User: How does a small protein grip an exposed strand edge, where backbone groups need hydrogen-bond partners and oily side chains lie among charged ones? My target is an ATP-dependent nuclease from Bacillales, possibly just one domain.

Target: MYISGIEIKNFRSFDNINIDFHEGVNVLIGHNNSGKSNLLRALAIIFDRTVKKQLSVEDFNNSLTIDSLKKQSPKIVITVRIKQSENEDLMTDELITVSNWLTKLEEPYEAKIQYEFFLPISEEKIMLIRLTKQIIKKKYGI

Starting minibinder: MLKVEIFLNGKFVGTLEYYGYPAHSVSALDVPSEFWDRLIKEVKSKKPGEEFDFVFDGKTYRVRRLPQ

In silico complex, binder last:
Amino acid sequence: MYISGIEIKNFRSFDNINIDFHEGVNVLIGHNNSGKSNLLRALAIIFDRTVKKQLSVEDFNNSLTIDSLKKQSPKIVITVRIKQSENEDLMTDELITVSNWLTKLEEPYEAKIQYEFFLPISEEKIMLIRLTKQIIKKKYGI
Amino acid sequence: MLKVEIFLNGKFVGTLEYYGYPAHSVSALDVPSEFWDRLIKEVKSKKPGEEFDFVFDGKTYRVRRLPQ
């Protein structure tokens, strides 16, 4: 099984992106080190349990506006897509291990792991006020 | 702190962790944010180790609140 793609919504430098990966080596080209670093961080959120506990409202996308916060509560969504390799024969034990995430239950197998980070309704008002103040501070230097 | 495991038709489909704020979910589910908000509300009324049924959009999920 290999990572076939990642979708990232509202996370740090990413507003809404979708990247498809090829089996084997993938090369990311660009001069924006924060974009590459944030992509690796998004992958770590899915696969490293401890990283999830360290996220905060500061991890929301930098381009959030006060107007968008008035319309709906923001959330971060990171989705990793996983596919069976064309030449891969899965052992029964390997298939049992990935079975929790399967979205296609027949060969070639496909799986998905989706992480969401969000403000529960009970906490929404306080966190939106805080997030609004942070946006004003960043945008106007106050 | 709330931690739960979620099952649909006997199959594990995801987890939710809630530490006061914010909440974190990991799943293969395609559900709106209302799903998680309603689930948190119901889990708060349960004891650690308790299991219960959660109905959303015509589907019945089995939810287990983990011991803390």

Model: The 68-residue binder lays its third strand along that edge, pairing its Ala23, Ser25 and Ser27 backbones with target Phe118, Glu116 and Gln114. Its helix covers target Phe118, Pro120 and Ile121. All structures and binding effects here are computed, with no experimental test.

User: Does swapping binder aspartate 30 to alanine disrupt association?

Model: Yes, predicted association weakens, so the swap is dropped. This loop aspartate grazes target Lys112, whereas alanine makes no lasting contact. A lost charge attraction may be responsible.

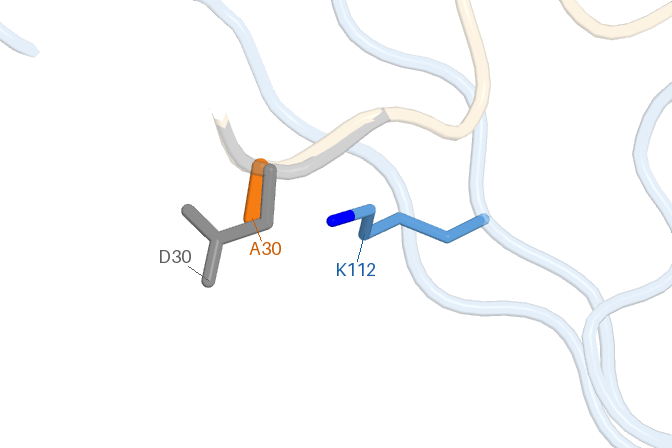
Aspartate 30 to alanine beside target Lys112, with the old side chain gray, the new orange and the target blue. Here and below, any dashes link polar atoms that lie close in one sampled model; the text follows the consensus of the predictions, so the two can differ.

User: Is complex formation favoured or disfavoured by serine 33 to lysine?

Model: Favoured, by prediction, and this mutant becomes the working design. From the helix, serine only brushes target Lys75. Lysine lies against target Phe118, hydrogen-bonds to the Leu119 backbone and forms a salt bridge with Glu124. Its hydrocarbon stem and charged tip seem to suit this mixed surface.

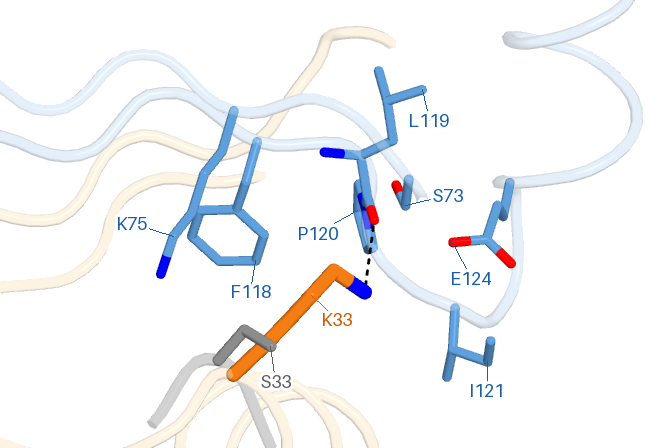
Serine 33 to lysine, with target Phe118, Leu119 and Glu124.

User: Is leucine 29 to phenylalanine deleterious?

Model: Yes, modelled binding worsens. The loop leucine skims target Lys112 and Gln114; phenylalanine skims only Gln114, to which binder Asp30 gains a hydrogen bond. These contacts don't explain the decline.

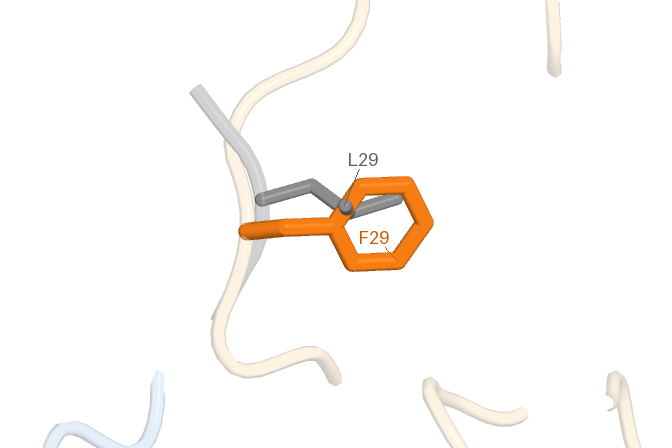
Leucine 29 to phenylalanine, with no target residue near enough to draw.

User: Could serine 27 to leucine boost binding?

Model: No, a large drop is predicted. Leucine rests against target Trp101, but the backbone hydrogen bond to Gln114 disappears, suggesting that accommodating it frays the strand pairing.

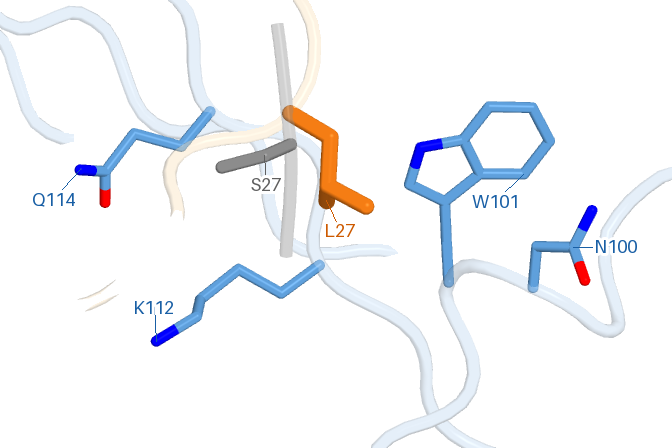
Serine 27 to leucine, with target Trp101 and Gln114.

User: Does leucine 16 to lysine disrupt association?

Model: Yes, severely in the prediction. Leucine, on the second strand, sits against target Phe118, while the mutant cannot be placed reliably. A charge probably suits that aromatic surface poorly.

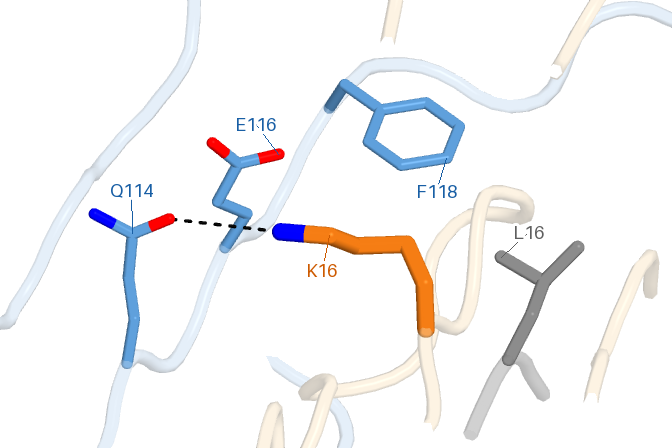
Leucine 16 to lysine, with target Glu116 and Phe118.

User: Is the complex favoured by leucine 29 to alanine?

Model: Predicted formation is about unchanged, so leucine stays. Both residues skim target Lys112 and Gln114, and although neighbouring contacts shift, leucine's bulk appears dispensable.

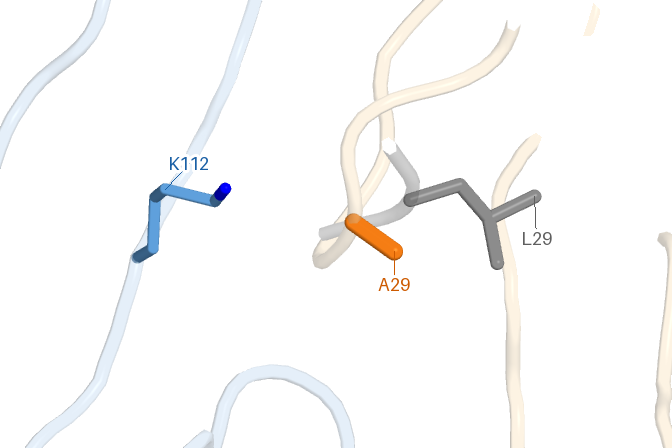
Leucine 29 to alanine, with target Lys112.

User: Is serine 27 to lysine deleterious?

Model: Yes, it is expected to weaken binding. The backbone bond to target Gln114 survives and some contacts appear elsewhere, so the cause is unclear.

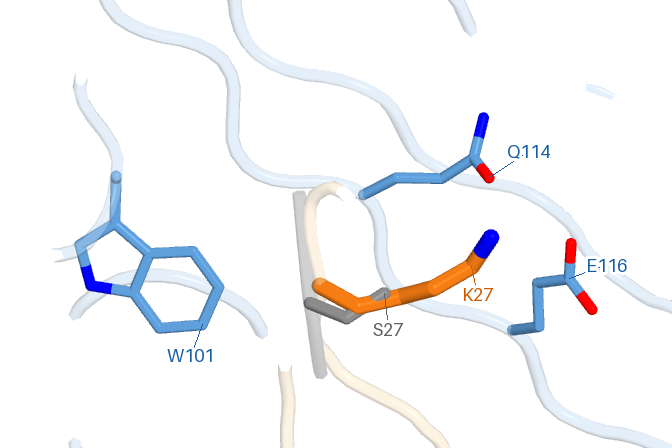
Serine 27 to lysine, with target Trp101, Gln114 and Glu116.

User: Could isoleucine 40 to lysine strengthen binding?

Model: No, computed binding falls sharply. The helix isoleucine covers target Phe118 and Pro120; with lysine, no dependable bound arrangement emerges. Burying a charge there is probably costly.

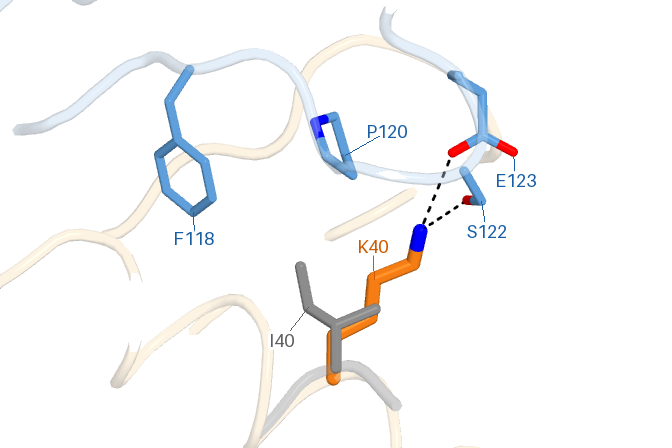
Isoleucine 40 to lysine, with target Phe118 and Pro120.

User: Does glycine 20 to lysine disrupt association?

Model: No, predicted association holds level, and glycine stays. Either loop residue makes only glancing contact with target Glu123, and the added charge forms no salt bridge.

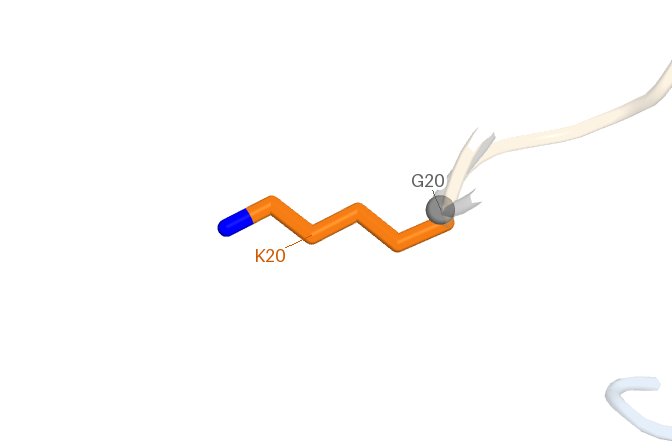
Glycine 20 to lysine, with no target residue near enough to draw.

User: Is complex formation favoured or disfavoured by isoleucine 40 to valine?

Model: Neither, in the model, so isoleucine remains. Valine gives up target Phe118 and just reaches Pro120, while binder Lys33 loses its salt bridge. A smaller nonpolar residue seems tolerable where lysine is not.

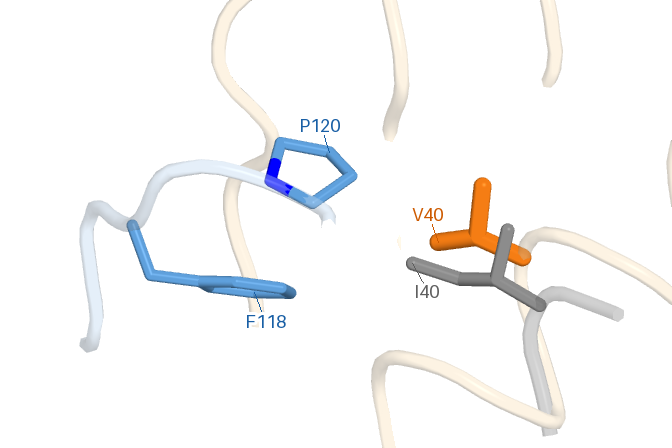
Isoleucine 40 to valine, with target Phe118 and Pro120.

User: Is histidine 24 to asparagine deleterious?

Model: No, it is predicted to be neutral, and is not kept. On the third strand, histidine hydrogen-bonds to target Tyr115 and touches Phe117. Asparagine leans on target Lys53 and Tyr115, and the binder's Lys33 salt bridge goes. New loop contacts with target Gln54 may compensate.

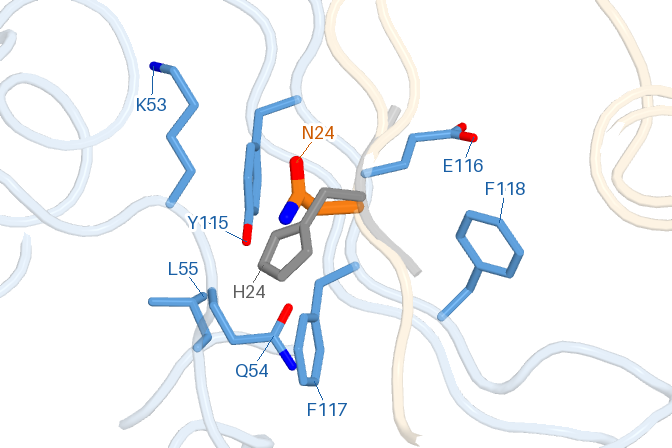
Histidine 24 to asparagine, with target Lys53, Tyr115 and Phe117.

User: Could lysine 33 to leucine boost affinity?

Model: No, predicted affinity drops steeply. Leucine meets target Phe118 and Ile121 but forfeits the bonds to Leu119 and Glu124. Since other mutants shed the salt bridge without apparent cost, the hydrogen bond may matter more.

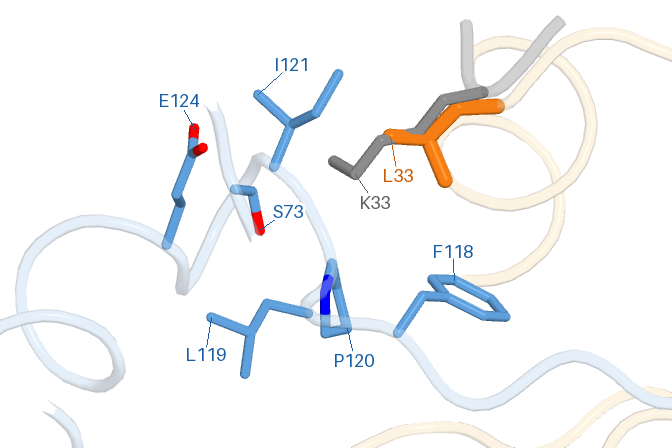
Lysine 33 to leucine, with target Phe118, Leu119, Ile121 and Glu124.

User: Does alanine 28 to glycine disrupt association?

Model: No, modelled association is much the same, and alanine stays. Both loop residues only graze target Trp101 and Lys112, so the methyl group probably contributes little.

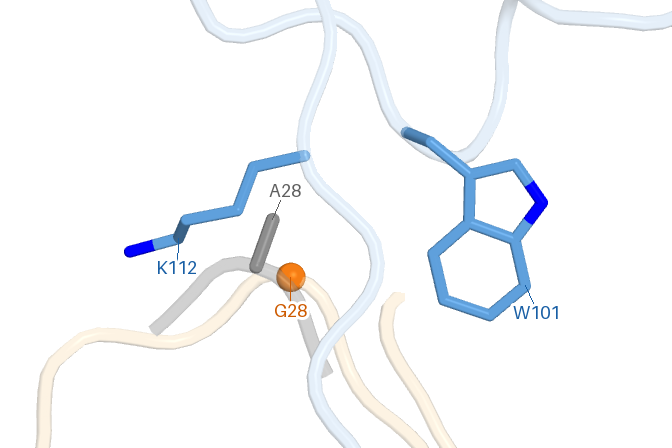
Alanine 28 to glycine, with target Trp101 and Lys112.

User: Is the complex favoured or disfavoured by aspartate 37 to lysine?

Model: Strongly disfavoured, by prediction. The helix aspartate nestles against target Ile121 and hydrogen-bonds to its backbone, whereas the mutant's placement is uncertain. A carboxylate can accept a bond from a backbone NH and lysine's side chain cannot, which may explain this.

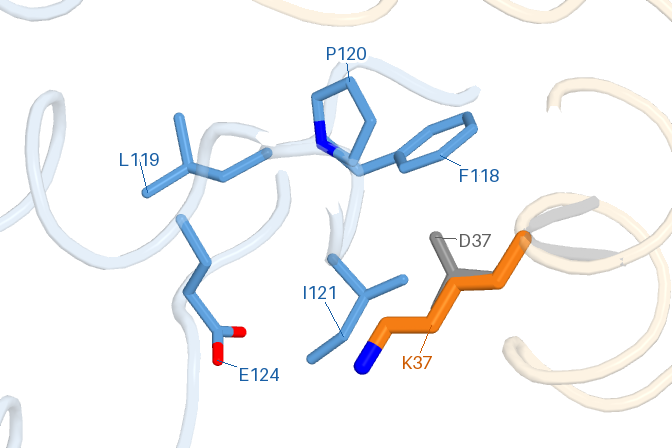
Aspartate 37 to lysine, laid onto the working design's pose, with target Pro120 and Ile121.

User: Is aspartate 37 to histidine deleterious?

Model: Yes, the computed penalty is large. Histidine contacts target Phe118, Pro120 and Ile121 but loses the backbone bond, and binder Lys33 loses all three of its partners. Extra packing apparently cannot replace those interactions.

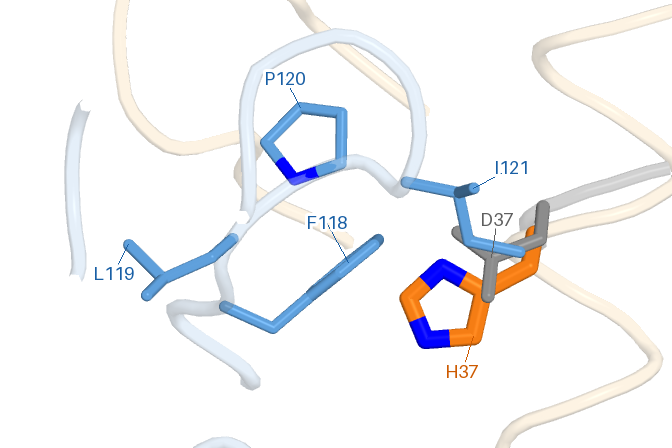
Aspartate 37 to histidine, with target Phe118, Pro120 and Ile121.

User: Could serine 27 to glycine tighten binding?

Model: No, weaker binding is expected. The backbone bond to target Gln114 persists, though binder Lys33 slips off target Phe118. Glycine's flexibility may destabilize the strand, but no single contact explains all three swaps here.

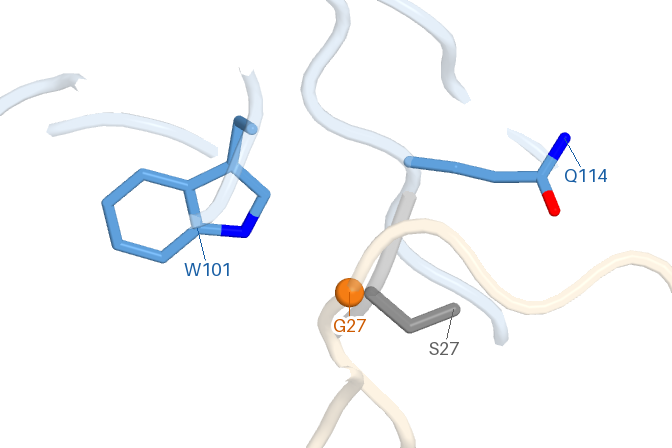
Serine 27 to glycine, with target Trp101 and Gln114.

User: Does proline 22 to glycine disrupt association?

Model: No, predicted association improves greatly, making this the working design. Proline presses on target Phe117 and Leu119, while glycine makes only light contact. Binder Tyr19 now settles against target Gln54 and Phe117 and hydrogen-bonds to the Leu55 backbone, although binder His24 loses its hydrogen bond to target Tyr115 and its contact with Phe117. Removing the rigid ring plausibly lets the loop reposition.

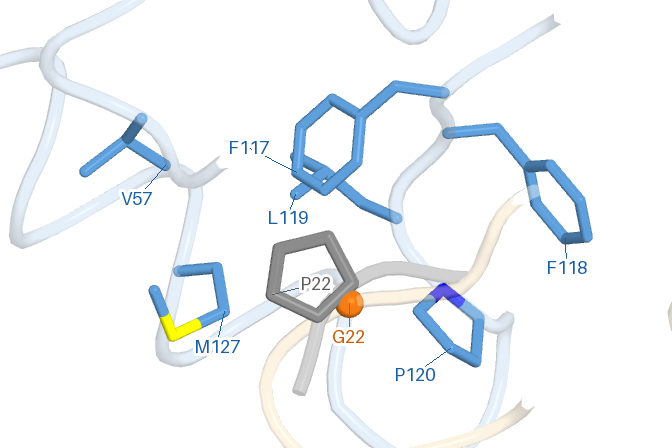
Proline 22 to glycine, with target Phe117, Phe118, Leu119 and Pro120.

User: Which design is best overall?

Model: The one combining serine 33 to lysine with proline 22 to glycine. It is predicted to bind far better than the start, with a confidently modelled interface.

Final binder: MLKVEIFLNGKFVGTLEYYGYGAHSVSALDVPKEFWDRLIKEVKSKKPGEEFDFVFDGKTYRVRRLPQ

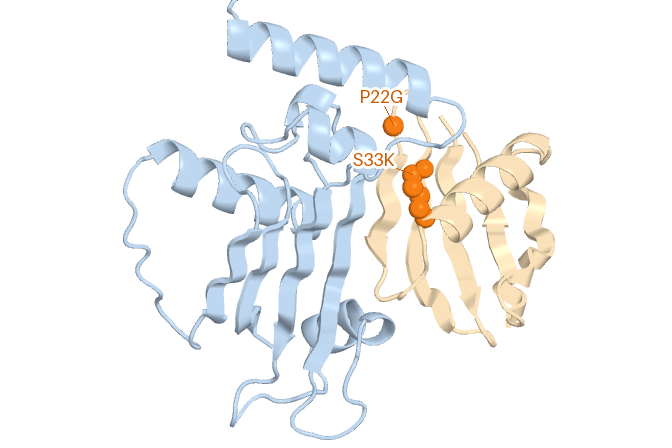
The final complex, target pale blue and binder pale orange, with the changed residues Gly22 and Lys33 as orange spheres.

User: What does this target want from a binder?

Model: The predictions favour backbone pairing from binder positions 23, 25 and 27, with serine the best residue tried at 27. They favour nonpolar cover for target Phe118 and Pro120, including binder Leu16 and isoleucine or valine at 40. Binder Phe12, Tyr18, Val26 and Trp36 also pack against the target, though no swap tests them.

On the binder's helix, they favour a small hydrogen-bond acceptor at 37 and a long, positively charged donor at 33, both reaching target backbone. In its loop, they favour glycine at 22, which appears to let Tyr19 engage.

They argue against lysine at binder positions 16 or 40, lysine or histidine at 37, leucine at 33, phenylalanine at 29, alanine at 30, and leucine, lysine or glycine at 27.